The target was the protein component of ribonuclease P from the Bacteroidota/Chlorobiota group: MSQKLPKSEILRSKKIIQELFQASSSFLYLYPLQIRWISGKAGNSESNTFPQVLFVVPKKKFKKAVLRNLLRRRLKEVYRKNKASFAEKLFQMQYLAIIYIAKEPLSYQEIEKSFCTLLSKETEPKKSE

The starting design was a 92-residue minibinder: SEEEIIRNAKRFFKTFMYIETRRQLVRFVDLYADYSEEEKRANIAYLRGKAGSEEVRKKLEKRKREMRELLRDSSRLSEKSKAFIRLFLEDS

Computed backbone of the complex, before any changes:
């Protein structure tokens, strides 16, 4: 039985969602996923806070709501199961979108592999040398 | 395992086919630069094996031209990412 996401971690703000999907926003692709994020403030006293998160399954690729809801549930479960393992990385994010980009419904295991790989990556090289 | 290497190579290929912009190409390079040398070579070999398709060949040639341009403006790339591009250009 997986833990449910707290209501405080559910991203609903229309303005923030629009910002997440701007062309200039941070992103990574790893089939079948895309993630997009906005970094948190360095001076924020809540540096140990998980981001508000959105799970997206595009209507264009999946016409049936039942299938979209199934895939969205899979995205949520992958995130819930693995978020603690990537807490250090996730605490750097204020807002996160997890987007399903494949045109076929893939298994939990295929989705989980890509999610874990994406979160293990260095999101941005910070070099001043 | 060999099976995991093949699955990762398929994922690499499908991710490569999603690239449409220079910014997406940079993020793709940054992502895959952190893979092991064995995985990098397997990924590139798998993609090269798909270049029998004209669609894949054209996209591969376009991305290789863009990668050469990125190396010329290397201030935006880490050393790992530059090394990956060089390997990609040599092996594909």
């Amino acid at each position: 039985m997986s833990q449910k996401l707290p209501k405080s971690e559910i991203l609903r703000s229309k303005k923030i969602i629009q910002e997440l999907f701007q062309a200039s926003s941070s992103f990574l692709y790893l089939y079948p996923l895309q993630i997009r994020w906005i970094s948190g403030k360095a001076g924020n006293s809540e540096s140990n806070t998980f981001p508000q998160v959105l799970f997206v399954v595009p209507k264009k690729k999946f016409k049936k709501a039942v299938l979209r809801n199934l895939l969205r549930r899979r995205l949520k479960e992958v995130y819930r199961k693995n978020k603690a393992s990537f807490a250090e990385k996730l605490f750097q994010m204020q807002y996160l979108a997890i987007i399903y980009i494949a045109k076929e419904p893939l298994s939990y295991q295929e989705i989980e592999k890509s999610f874990c790989t994406l979160l293990s990556k260095e999101t941005e090289p910070k070099k001043s040398e | 395992s060999e099976e995991e290497i093949i699955r990762n190579a398929k994922r690499f290929f499908k991710t490569f086919m999603y690239i449409e912009t220079r910014r997406q190409l940079v993020r793709f390079v940054d992502l895959y630069a952190d893979y092991s040398e064995e995985e990098k070579r397997a990924n590139i070999a798998y993609l090269r094996g798909k270049a029998g398709s004209e669609e894949v060949r054209k996209k591969l040639e376009k991305r290789k031209r863009e990668m050469r341009e990125l190396l010329r403006d290397s201030s935006r790339l880490s050393e790992k990412s530059k090394a990956f591009i060089r390997l990609f250009l040599e092996d594909s």

The site centred on a target strand carrying F27, Y29 and L30, the adjoining Y31, and a helix carrying K113. The binder's first helix lay against target Y29, L30, Y31 and K113, while its second reached target F27, L30 and K121. Every structure and outcome here was computed, and none was measured in a laboratory.

Round one changed the binder's T to F at position 15 and D to L at 34. Predicted association with the target was strongly disfavored relative to the running best, then the starting design. Binder T15 had rested against target Y29 and hydrogen-bonded to the Y31 backbone, while binder D34 had formed a salt bridge with target K121. Neither replacement side chain could make those polar bonds, and the variant could not be placed reliably.

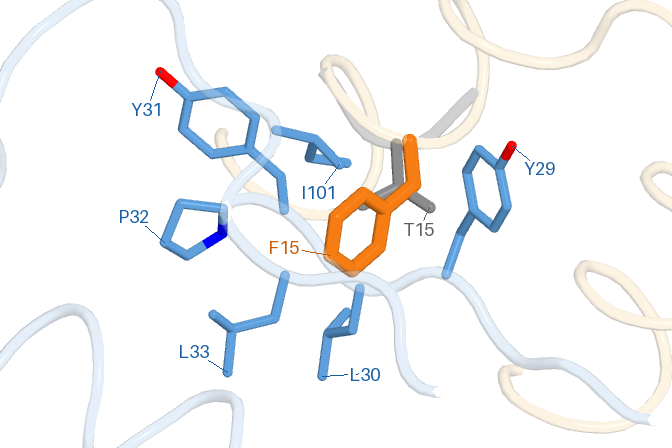
T to F at 15, overlaid on the earlier pose near target Y29, L30 and Y31, with the old side chain gray, the new orange and target residues blue. These views use one predicted model apiece and draw its polar contacts as dashes; the discussion ignores those that don't recur across predictions.

Round two changed K to M at position 14, R to F at 23 and Y to E at 35. This rendered the binder far less potent in the prediction, with no dependable pose. Binder K14 had leaned on target Y31, and binder Y35 had only grazed the target. Binder R23 had hydrogen-bonded to the backbone of target A23, S24 and S25, something phenylalanine's ring cannot do.

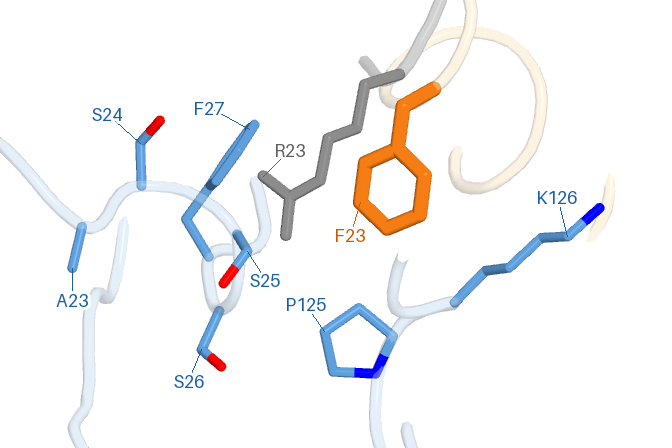
R to F at 23, beside target A23, S24, S25 and F27.

Round three tried T to K at position 15, R to Y at 23 and L to E at 31. Think of these as a large predicted downgrade to binding. The binding mode became uncertain. Besides disturbing the backbone bonds made from binder positions 15 and 23, the edits put a charge where binder L31 had covered target L30 and K121, plausibly a poor match for that leucine surface.

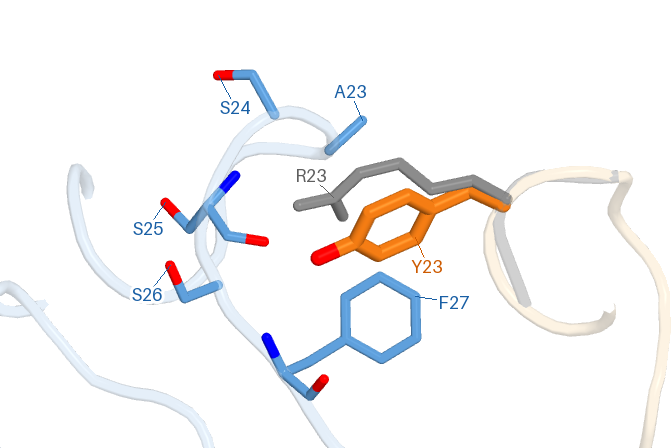
R to Y at 23, overlaid on the earlier pose near target A23, S24, S25 and F27.

Round four brought R to K at position 27, Y to H at 32 and E to D at 79. With these present, the binder's hold was predicted to tighten, and the variant became the running best. Binder K27 stayed against target F27 and L28 but gave up arginine's backbone bonds to target F27 and T123. Binder H32 only brushed target L30, and position 79 stayed out of contact. Binder L31 gained target L28, while binder Y18 lost its bond to the target I101 backbone. These mostly lighter contacts did not readily explain the gain.

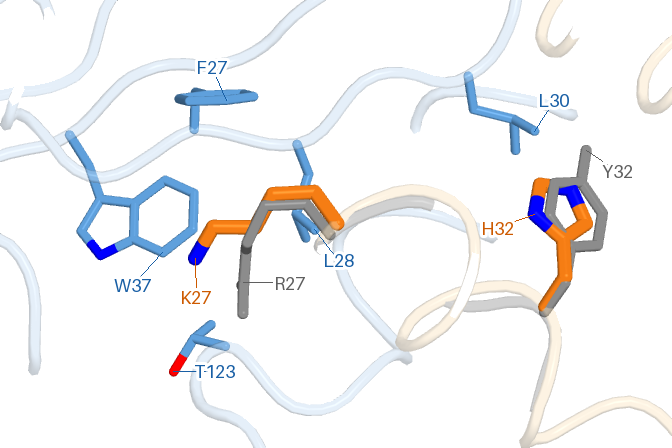
R to K at 27 and Y to H at 32, with target F27, L28, L30 and T123.

Round five changed D to E at position 34 and Y to I at 35. Computed association was heavily disfavored against the running best. Both old residues had lain against target K121, neither new one kept a lasting contact, and the binder shifted. Keeping the negative charge at 34 was not enough to preserve this edge in the pair.

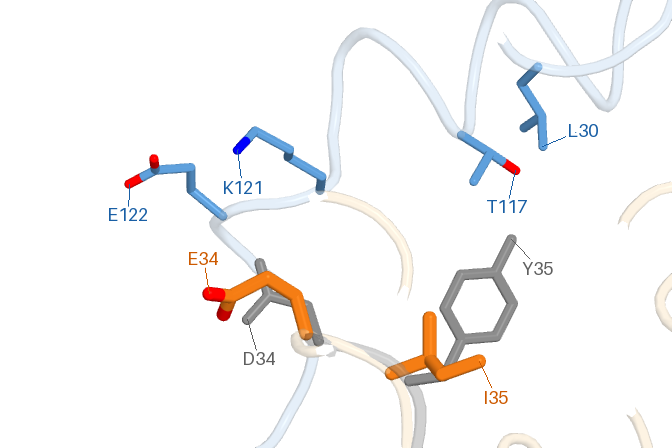
D to E at 34 and Y to I at 35, near target T117 and K121.

Round six tried R to L at position 7 and T to S at 15. The pair rendered the binder more potent in the model, and both edits were carried forward. Binder R7 had hardly reached target E110, and L7 made no consistent contact. Binder S15 kept the bond to the target Y31 backbone but no longer pressed on Y29. Binder Y18 and Q24 gained hydrogen bonds to target Q34 and Y29 respectively, though binder R11 and R23 lost polar contacts. Perhaps a smaller hydroxyl side chain let the helix settle differently.

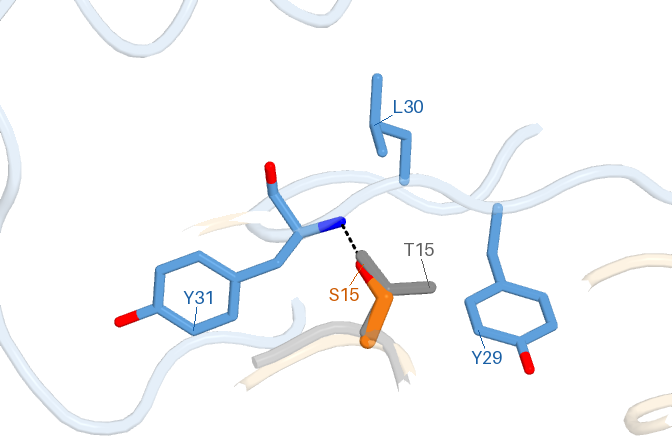
T to S at 15, against target Y29, L30 and Y31.

Round seven changed R to W at position 11, S to M at 15 and Y to F at 18. This amounted to a steep downgrade in predicted binding, and no trustworthy complex emerged. Tryptophan added a bulky ring where binder R11 had met target L30, Y31 and K113. The other edits removed the hydroxyls that had bonded to the target's Y31 backbone and Q34.

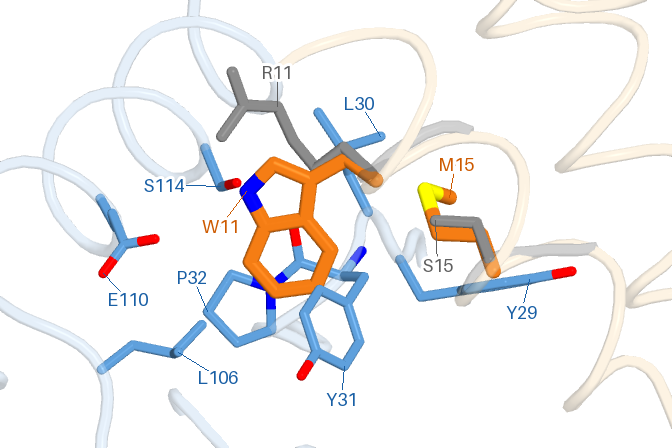
R to W at 11 and S to M at 15, overlaid on the earlier pose near target L30, Y31 and E110.

Round eight tried E to I at position 4 and D to V at 34. With both in place, the modelled hold loosened sharply and the pose became doubtful. Binder E4 had formed a salt bridge with target K113, and binder D34 had sat against target K121. Removing acids beside these lysines probably cost useful charge attraction.

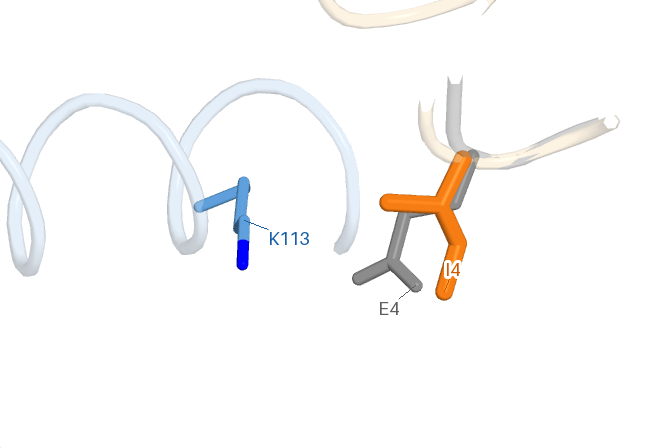
E to I at 4, overlaid on the earlier pose beside target K113.

Round nine changed K to R at position 10 and S to Q at 78. Predicted association fell far below that of the running best, with no reliable placement. Neither original residue had been in regular contact with the target, so the contacts offered no explanation.

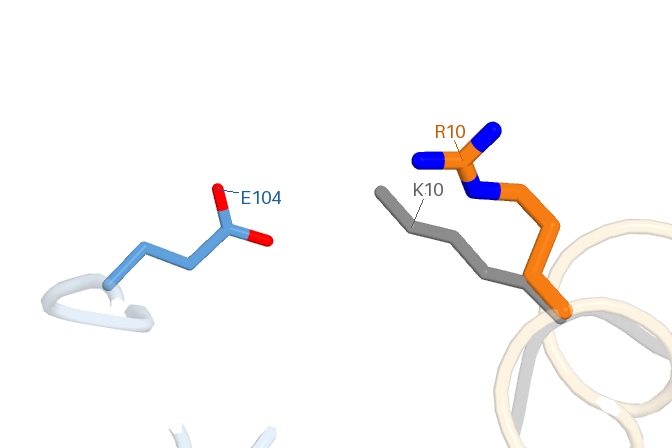
K to R at 10, overlaid on the earlier pose near target E104.

Round ten brought Y to I at position 18 and S to F at 78. These left the binder much less potent in the prediction. Binder Y18 had nestled against target Y29 and I101 and bonded to Q34. The variant docked differently, with I18 against target L30 and K121 and F78 making no lasting contact. Tyrosine may have helped fix the original orientation.

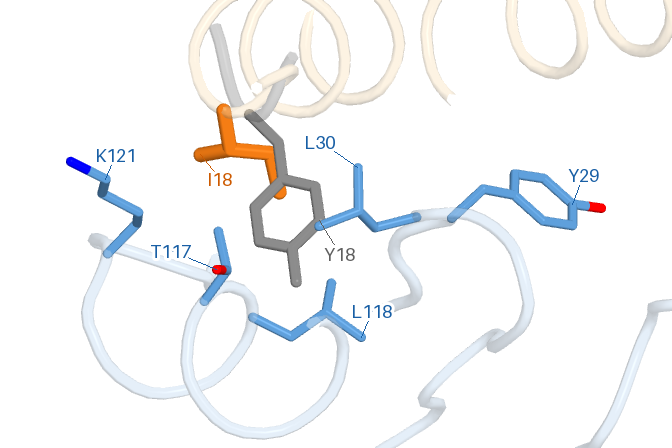
Y to I at 18, with the old binder overlaid on the new pose near target L30 and K121.

Round eleven changed R to L at position 11 and K to A at 27. Think of the pair as a predicted upgrade to binding, and it became the running best. Binder L11 kept target K113 while releasing L30 and Y31, and binder A27 touched target Y29 as well as F27. Binder L7 and N8 now engaged target K113, and binder K14 formed a salt bridge with target E104, although the hydrogen bonds gained in round six disappeared. Removing a positive charge beside K113 may have helped, as may a closer fit at 27.

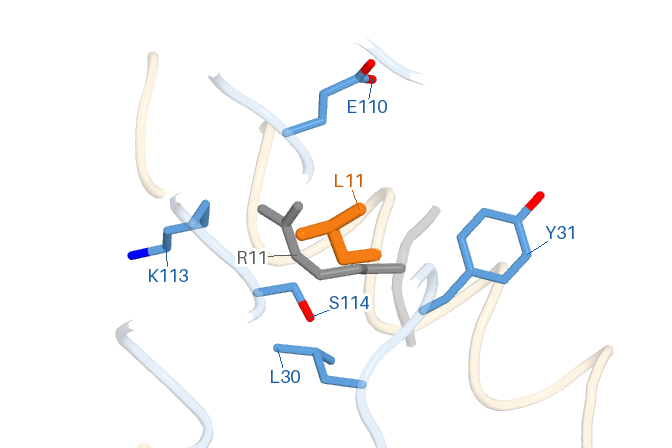
R to L at 11, among target L30, Y31, E110 and K113.

Round twelve tried N to E at position 8 and L to K at 11. Once these were present, the predicted hold loosened greatly and the pose was unresolved. Binder N8 had hydrogen-bonded to target K113, with binder L11 lying alongside that lysine. Returning a positive charge to 11 may have outweighed any attraction from the new glutamate.

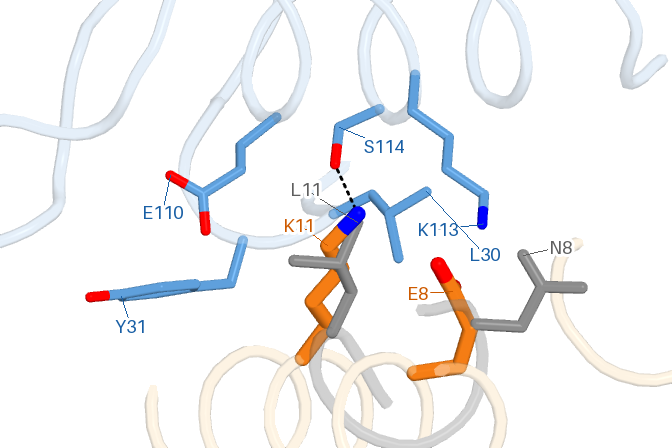
N to E at 8 and L to K at 11, near target E110, K113 and S114.

Round thirteen changed S to N at position 15, V to L at 26 and R to G at 76. Modelled association was strongly disfavored, and the binder found no convincing position. Binder V26 and R76 had contributed little or no contact, whereas binder S15 had hydrogen-bonded to target Y29 and Y31. Asparagine, though polar, may have been too large there.

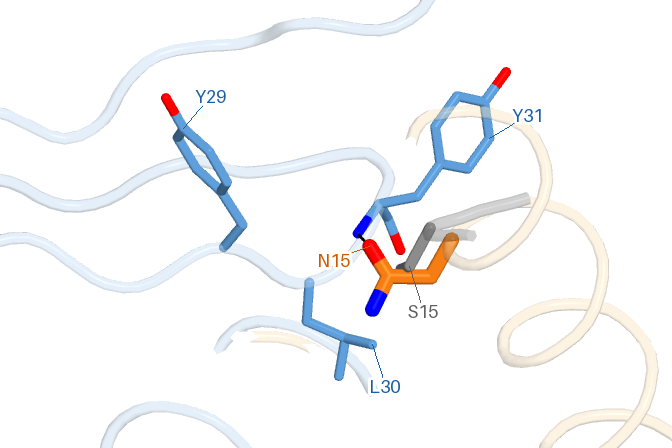
S to N at 15, beside target Y29, L30 and Y31.

Round fourteen brought N to W at position 8 and R to K at 76. They rendered the binder far less potent by prediction. Binder W8 lay against target K113 and T117 but lacked asparagine's hydrogen bond, and position 76 lost its faint touch on the target's tail. Binder L31 and Y35 lost target L118 and T117 respectively, suggesting that the big ring crowded out its neighbours.

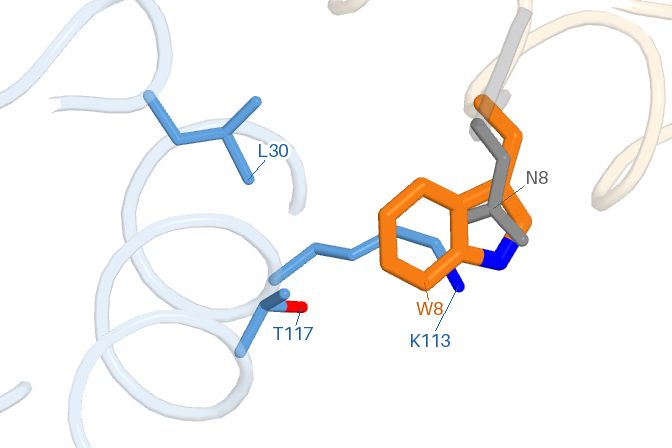
N to W at 8, with target L30, K113 and T117.

Round fifteen tried Y to R at position 18, L to F at 31 and S to D at 74. The set was a major downgrade to computed binding and gave no credible pose. Binder S74 had been out of contact. Arginine replaced the ring against target Y29 and I101, and phenylalanine may have overfilled the space among target L30, L118 and K121.

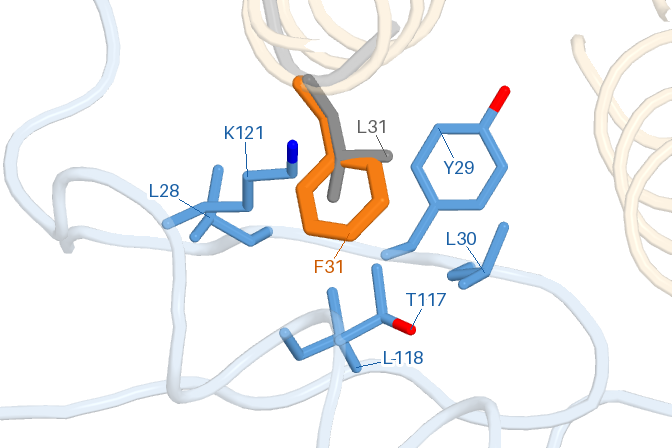
L to F at 31, overlaid on the earlier pose near target L30, L118 and K121.

Round sixteen changed K to Y at position 14, Y to R at 18 and R to Y at 23. With these edits, the hold was expected to loosen drastically, and the docking was uncertain. Binder R23 had sat near the like-charged target R36, but any relief came with removing the side chain bonded to the target A23 and S25 backbone. The acid of target E104 also lost its lysine partner.

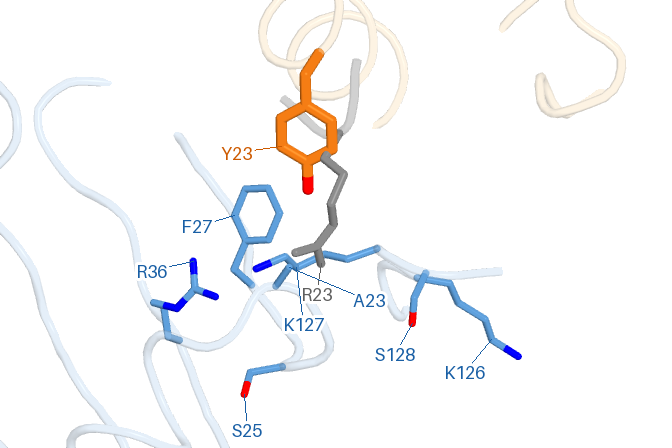
R to Y at 23, near target A23, S25, F27 and R36.

Round seventeen tried L to Y at position 11, Q to R at 24 and L to S at 31. Predicted association was far less favorable, with no secure pose. Binder L11 had met target K113, binder Q24 target F27 and Y29, and binder L31 target L30, L118 and K121. Added bulk at 11, charge at 24 or lost hydrophobic cover at 31 could each have been responsible.

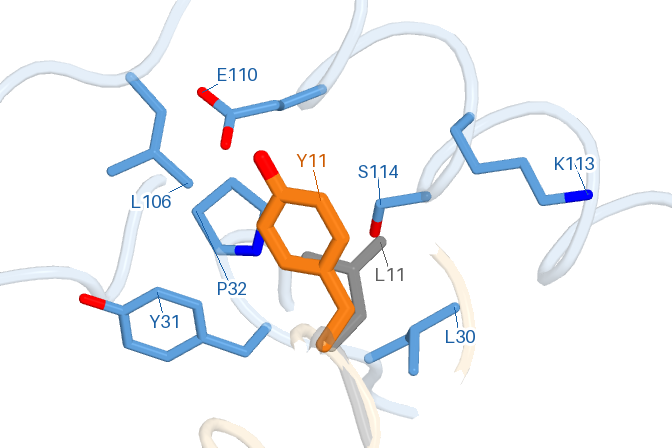
L to Y at 11, overlaid on the earlier pose near target L30, Y31 and K113.

Round eighteen changed Q to L at position 24, A to I at 27 and S to I at 78. These made the binder much less potent in the model. Binder L24 kept target F27 and Y29, and binder I78 reached target P125. Binder I27, however, traded target Y29 for L28, and binder F28 also lost target Y29. The branched side chain may have propped the helix away from that tyrosine.

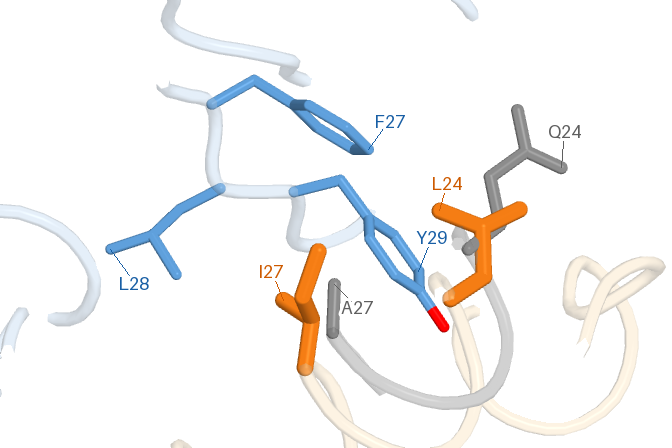
Q to L at 24 and A to I at 27, against target F27, L28 and Y29.

The overall best came from round eleven and was predicted to bind far better than the start, with a confidently modelled interface. It carried R to L at positions 7 and 11, T to S at 15, R to A at 27, Y to H at 32 and E to D at 79.

Its sequence was: SEEEIILNAKLFFKSFMYIETRRQLVAFVDLHADYSEEEKRANIAYLRGKAGSEEVRKKLEKRKREMRELLRDSSRLSDKSKAFIRLFLEDS

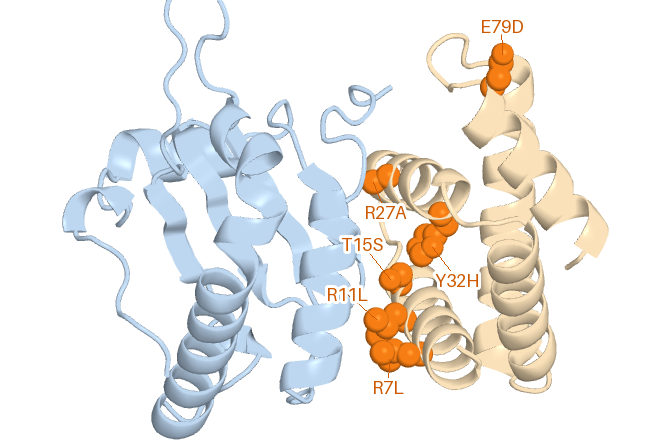
The final complex, with the target pale blue, the binder pale orange and side chains changed from the start as orange spheres.

So what did this target want? Edits always came in groups, so each preference is an inference. Around target K113, the predictions favored an acid at binder position 4, asparagine at 8 and leucines at 7 and 11. Along target Y29 and Y31, they favored a small hydroxyl at binder 15, tyrosine at 18, and lysine at 14 reaching target E104. On the binder's second helix, they favored arginine at 23 for the target's loop backbone, and glutamine at 24, alanine at 27 and phenylalanine at 28 against the aromatic patch of target F27 and Y29. Binder L31, D34 and Y35 completed the interface over target L30, T117, L118 and K121.

The predictions argued against large rings at binder 8, 11 and 23, positive charge at 11, anything bigger than threonine at 15, and replacing Y18, L31 or D34. Overall, they favored compact side chains close to the target, with the polar anchors around them left in place.